The target was a DNA-binding MarR family transcriptional regulator from Actinomycetes.

Target sequence: MHQTDEAATQTAEAHVIPLREMLCLALHRASRAMTAQYRPLLAAHGITYPQYLVIALLHQEGTLTVGGVGDELGLESSTLSPLLSRLAERGLVTRTRSTDDERRVEVSLTAEGRELGEQLEVVPFQVCQATGLTPTQAREVVAQLSGLVDQLERAAAV

Starting binder sequence: MNAELKKIEDKKINGIPARVAYFETEEYFIRISVFNMKNGKLIALLRVSRKSEPPGKPKKRSDYLEYPRSTPNKEIVEEMLKYVPEVIEKLNR

Co-folded model of the target and the binder:
């Protein structure tokens, strides 16, 4: 029956919710726990989690504009610019101006960046293994979180 | 599908044993990596890459499946090759 669901909804709206039952804290803790799982796997390569995300994205997608990288990762230019600069200083990425529009900057992996990208291909599966989720379960969680993000972004734009 | 097998190699990728099969078509590089994960499960990662780089389109697309520990590598590779057309369709959209 649906009485339990109605009671749970009413409890969430009418009464103080214990902190660890709050969605915002659950998301915060999950994000930190997930990022922490990456740290030992990335340490051998001397890269941070945000650097990993850029390398993995470019390895998967190929060349993207700086704006495209920001859009895919949900990062603003103030966070992304120093990240790309550090990756470029390490010889892992290059930035070049677009042939179609010289105001647009494109980002690509170097040969060394592609080699690192290959080593990193297995990392998401190593982390997923630590979660205990099957690939199907992981995809479902991603879909639910993506829907939440879309809804929150629509609400902020109104 | 006219994918031609070019190479098979055994290697470690981030410390994980993997068997990697490389195929090509006229337009694409195809790589199938079967990772022997520490919990004993197998992860097959399919990557399709264009040989050319068309403006405004992505160059690569990937997909993956999990298999039971006992699944023969040949069976995994044959099944993953059946997904190549779907991955190409997603790559071209």
């Amino acid at each position: 029956m649906h009485q339990t669901d109605e009671a749970a909804t009413q409890t969430a709206e009418a009464h103080v919710i214990p902190l660890r039952e709050m969605l915002c804290l659950a998301l915060h803790r999950a994000s930190r726990a997930m990022t922490a799982q990456y740290r030992p796997l990335l340490a051998a390569h001397g890269i941070t989690y945000p650097q990993y995300l850029v390398i993995a994205l470019l390895h998967q997608e190929g060349t993207l504009t700086v704006g495209g990288v920001g859009d895919e990762l949900g990062l603003e230019s103030s966070t992304l610019s120093p990240l790309l600069s550090r990756l470029a200083e390490r010889g892992l990425v290059t930035r070049t101006r677009s042939t179609d529009d010289e105001r647009r900057v494109e980002v690509s992996l170097t040969a060394e960046g592609r080699e690192l990208g290959e080593q990193l291909e297995v990392v998401p599966f190593q982390v997923c293994q630590a979660t205990g989720l099957t690939p199907t379960q992981a995809r479902e969680v991603v879909a639910q979180l993506s829907g939440l993000v879309d809804q929150l972004e629509r609400a902020a734009a109104v | 599908m006219n994918a031609e097998l070019k190479k098979i190699e055994d290697k470690k990728i981030n410390g994980i044993p993997a068997r990697v099969a490389y195929f090509e078509t006229e337009e694409y590089f195809i790589r199938i990596s079967v990772f022997n994960m520490k919990n004993g499960k197998l992860i097959a990662l399919l990557r399709v890459s264009r040989k050319s780089e068309p403006p405004g389109k992505p160059k690569k697309r990937s997909d993956y499946l999990e298999y039971p520990r006992s699944t023969p590598n040949k069976e995994i590779v044959e099944e993953m090759l059946k997904y190549v057309p779907e991955v190409i369709e997603k790559l071209n959209r």

All structures and binding effects described here were computed predictions, not measurements.

## Variant 1: N39Q and I43M

For the N39Q/I43M variant, predicted affinity declined. In a binder loop, N39 had hydrogen-bonded to and packed against target Q129, which the longer glutamine only grazed. On strand 4, methionine met target F125 just as I43 had. The lost hydrogen bond was the likelier cause, although neither mutation was tested alone. The starting design remained the parent sequence.

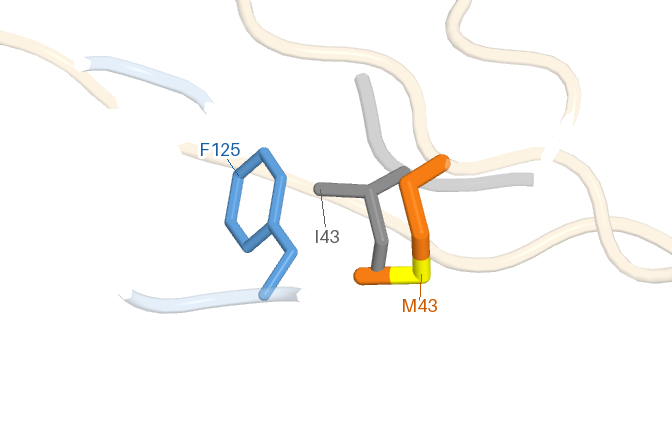
I43M beside target F125, with the old side chain in gray, the new one in orange and the target in blue. In every panel, a dashed line is a polar contact in that particular model; some don't hold up in repeat predictions, and the text doesn't count them.

## Variant 2: P55W and Y64W

Carrying P55W and Y64W, the binder was predicted to bind like the parent sequence. The loop tryptophan at 55 merely brushed target G62 and T63, where proline had made no steady contact. On strand 5, W64 preserved the packing against target F125 and P135, reached C128 and lost R139. The added bulk brought no net benefit, and neither mutation was kept.

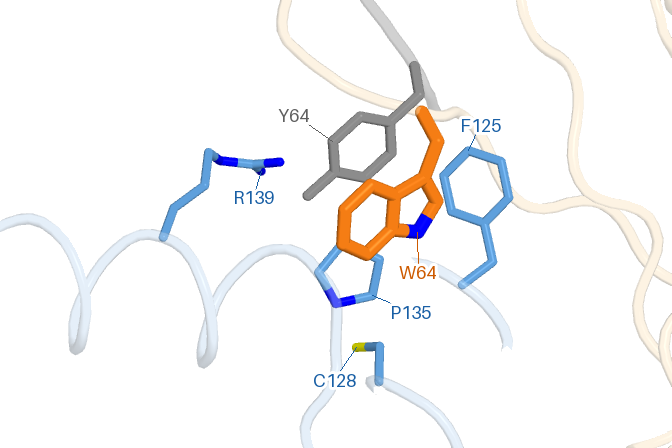
Y64W with target F125, C128, P135 and R139.

## Variant 3: M37V

M37V was strongly unfavorable for predicted binding. From binder strand 3, M37 had lain across target V122, F125, Q126 and Q129. With valine, the binder could not be placed reliably on the target. A short, branched side chain probably could not span the helical surface that flexible methionine covered.

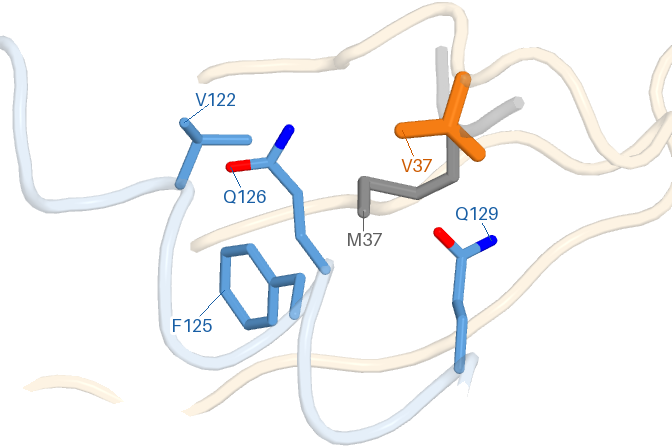
M37V with target V122, F125, Q126 and Q129.

## Variant 4: N14F and M37V

The N14F/M37V variant was predicted to associate far less readily than the parent sequence. Binder loop residue N14 had hydrogen-bonded to target H45 and Q126, which a phenylalanine side chain cannot do. Again, no trustworthy bound structure emerged. Because M37V alone had been so damaging, the effect of N14F remained unknown.

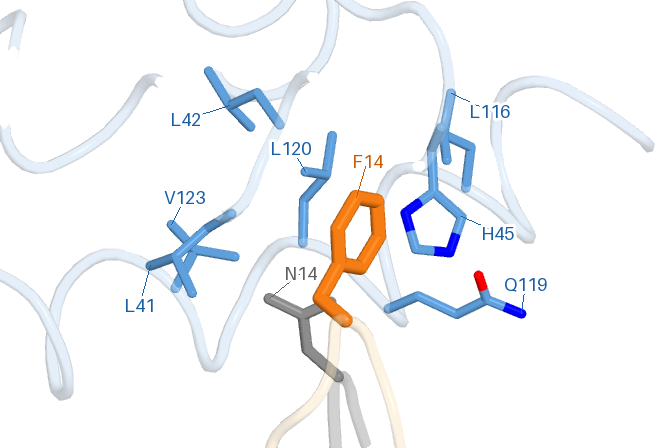
N14F among target residues including L41, H45, Q119 and V123.

## Variant 5: I13F and R47I

Given I13F and R47I, the binder was expected to bind the target far better. On strand 1, I13 had rested against target Q119 and V122, whereas the phenylalanine ring covered E118 and V122. On strand 4, R47 gave up a hydrogen bond to target H59 and a salt bridge to E121, which isoleucine only skimmed.

Elsewhere, binder K12, N14 and K60 gained polar contacts with target Q119, L41 and E61, respectively, while binder R31 lost its salt bridge to target E118. Broader aromatic packing or relief from burying a long, charged side chain might have helped, but the pairing left the credit unresolved. This variant became the parent sequence.

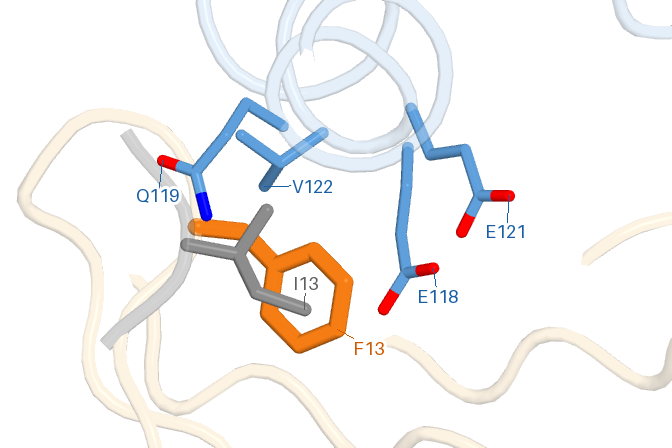
I13F with target E118, Q119, E121 and V122.

## Variant 6: M37S and P55W

With M37S and P55W, computed affinity fell sharply. Binder S37 still touched target F125 and formed a hydrogen bond to Q129, but lacked methionine's packing against V122 and Q126. Binder position 55 exchanged a glancing contact with target R114 for one with T63. Taken with M37V, this suggested that position 37 needed nonpolar reach, which a hydrogen bond could not replace.

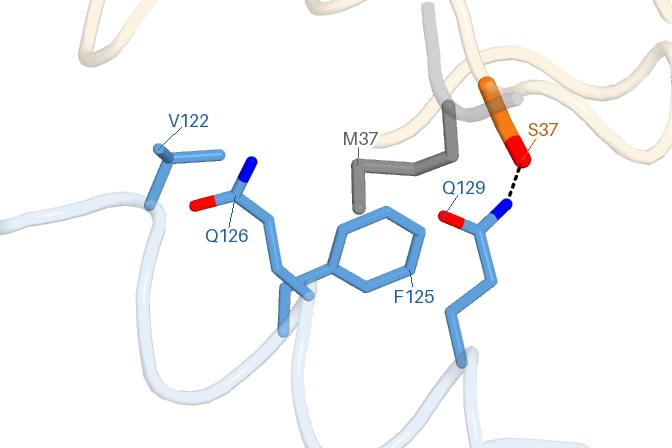
M37S with target V122, F125, Q126 and Q129.

## Variant 7: N14G

Carrying N14G, the binder was modelled as binding far worse than the parent sequence. Glycine retained a backbone hydrogen bond to target Q119 but lost asparagine's bonds to H45, Q126 and the backbone of L41. Removing the side chain probably cost the loop an anchor, and may also have made it too flexible.

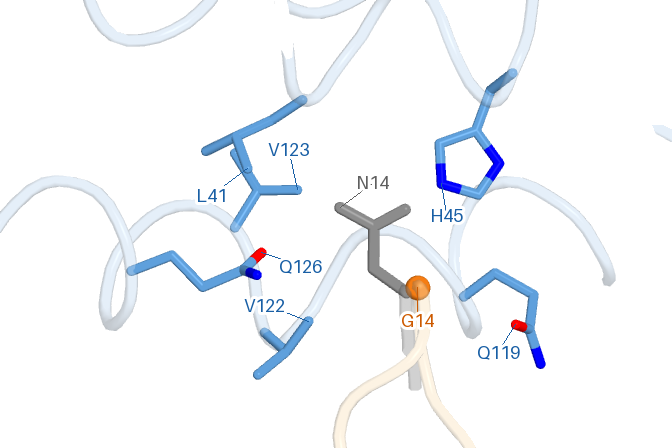
N14G among target residues including L41, H45, Q119 and Q126.

## Variant 8: N14E

N14E was favorable for predicted binding. Glutamate kept the hydrogen bond to target H45 and a backbone bond to Q119. It gave up the bonds to L41 and Q126, but packed against H45 and V122. Its extra methylene plausibly supplied nonpolar contact while the carboxylate still engaged histidine. Farther away, binder L45 regained packing against target E121. N14E joined the parent sequence.

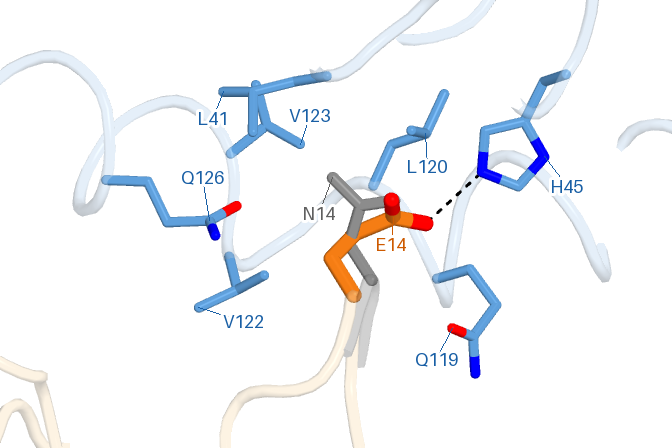
N14E among target residues including H45, Q119, V122 and Q126.

## Variant 9: I47Y

For the I47Y variant, predicted affinity dropped steeply. Tyrosine packed against target H59 and E121, whereas isoleucine had scarcely reached E121. However, binder K12, G56 and K57 lost their respective contacts with target Q119, R114 and S108. A large side chain here, whether tyrosine or the original arginine, may have made local contacts at the expense of the wider fit.

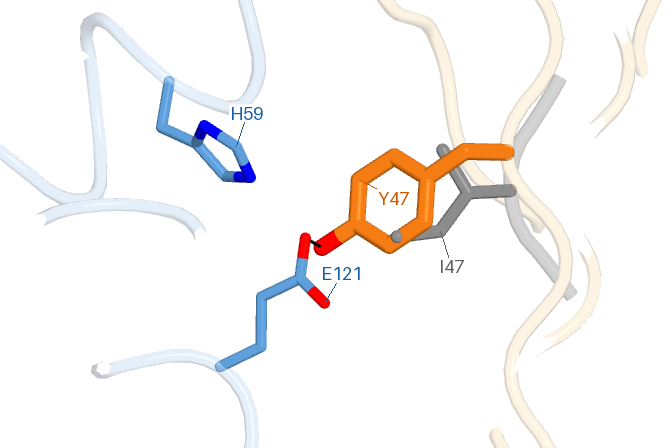
I47Y with target H59 and E121.

## Variant 10: K59L

Given K59L, the binder was expected to bind much more weakly. Its loop lysine had lain against target E61, while leucine met H59 and made a backbone hydrogen bond with Q60. The same binder K12, G56 and K57 contacts disappeared as with I47Y. Losing a positive charge beside target E61 may have shifted the loop, at a cost that a regained salt bridge from binder K60 did not repay.

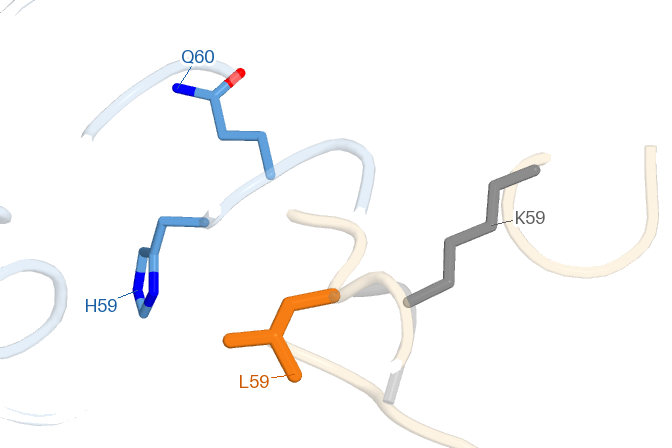
K59L with target H59 and Q60, the old binder overlaid on the new pose.

## Variant 11: P58R

With P58R, computed affinity improved. Proline in this binder loop had only brushed target H59, Q60 and G62, and arginine added just a light touch on E61. Binder K60 gained packing against target H59, while binder G56 and K57 lost contacts. These changes did not clearly explain the gain, though a freer backbone or more positive charge near target E61 could have contributed. P58R entered the parent sequence.

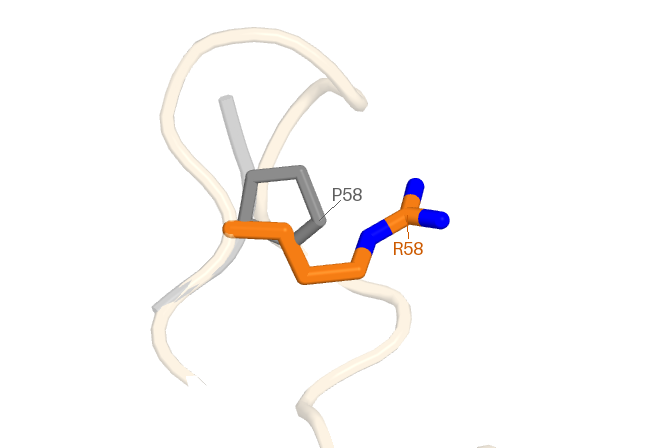
P58R, with no target residue close enough to be drawn.

## Variant 12: F13I and I43L

Carrying F13I and I43L, the binder was predicted to bind about as well as the parent sequence. Restoring I13 kept packing against target Q119 but lost E118 and V122, while L43 still met target F125. This hinted that R47I had mattered more in variant 5, although I43L and the changed background prevented a clean comparison. Neither mutation was kept.

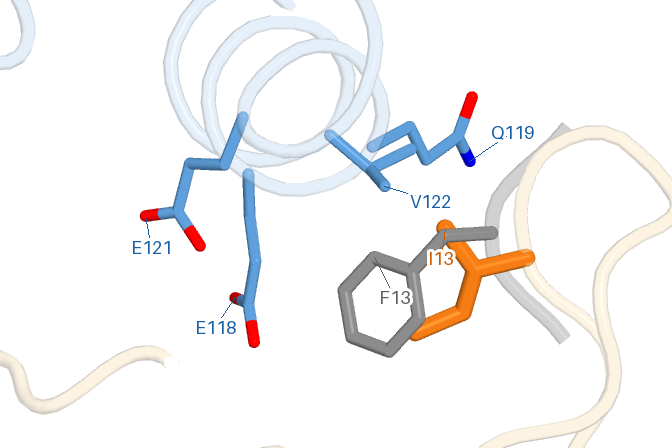
F13I with target E118, Q119, E121 and V122.

## Variant 13: F35V

F35V was unfavorable for modelled binding. From binder strand 3, F35 had packed against target V122 and F125, but valine hardly reached V122 and missed F125. The smaller side chain probably left this hydrophobic patch poorly covered, and the returning salt bridge between binder R31 and target E118 did not compensate.

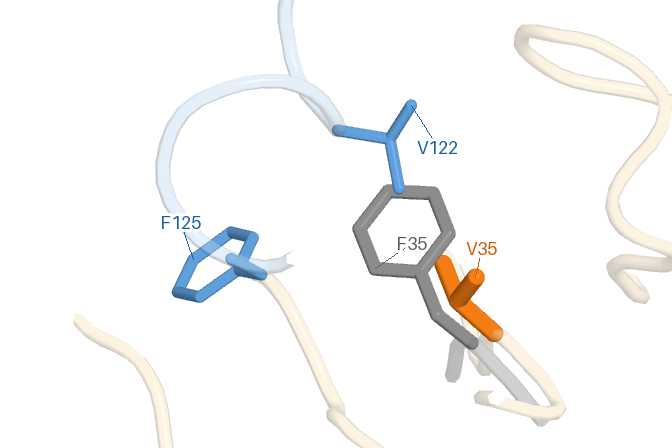
F35V with target V122 and F125.

## Variant 14: Y64F

The Y64F variant was predicted to associate as readily as the parent sequence. Phenylalanine preserved the packing against target F125 and P135 but lost the contacts with R139, as tryptophan had. The aromatic ring therefore seemed to matter more than the hydroxyl. The parent sequence kept Y64.

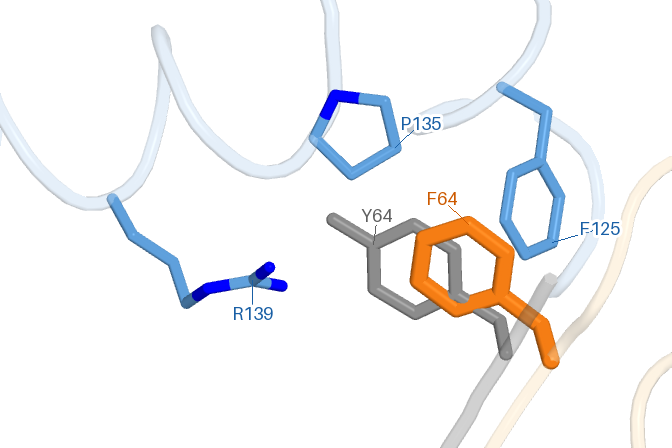
Y64F with target F125, P135 and R139.

## Variant 15: I16V

Given I16V, the binder was expected to bind much as before. On strand 2, valine reached target V122 and Q126 just as isoleucine had, so the extra carbon appeared dispensable. The mutation was not carried forward.

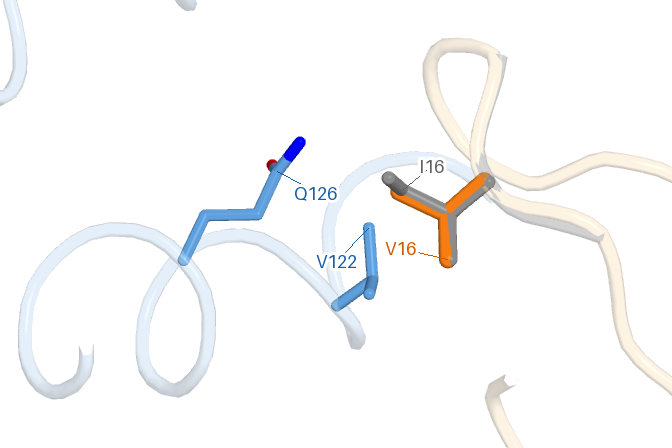
I16V with target V122 and Q126.

## What the predictions favored

The best design was variant 11, which carried I13F, N14E, R47I and P58R. It had a confidently modelled interface and was predicted to bind far better than the starting binder.

Final binder sequence: MNAELKKIEDKKFEGIPARVAYFETEEYFIRISVFNMKNGKLIALLIVSRKSEPPGKRKKRSDYLEYPRSTPNKEIVEEMLKYVPEVIEKLNR

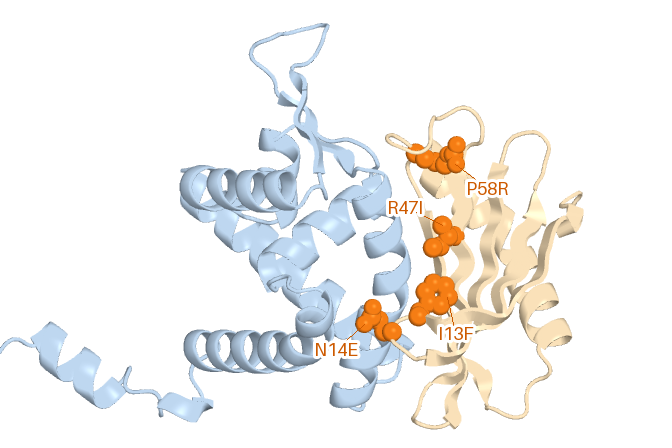
The final complex, with the target in pale blue, the binder in pale orange and the mutated side chains as orange spheres.

The predictions favored binder strands that covered the target helix around V122 and F125 with hydrophobic side chains, especially a long methionine at 37 and a large phenylalanine at 35. Nearby binder positions tolerated conservative changes: isoleucine or valine at 16, tyrosine or phenylalanine at 64 and, in paired mutations, tryptophan at 64, leucine at 43 and isoleucine at 13.

Around that core, the preferred binder had glutamate at 14 to bond with and pack against target H45, and probably asparagine at 39 to bond with target Q129. Compact isoleucine suited binder position 47, and positively charged R58 and K59 suited the loop facing target E61.

The predictions argued against shrinking binder positions 35 or 37, removing the side chain at 14, placing a bulky residue at 47, or exchanging K59 for leucine.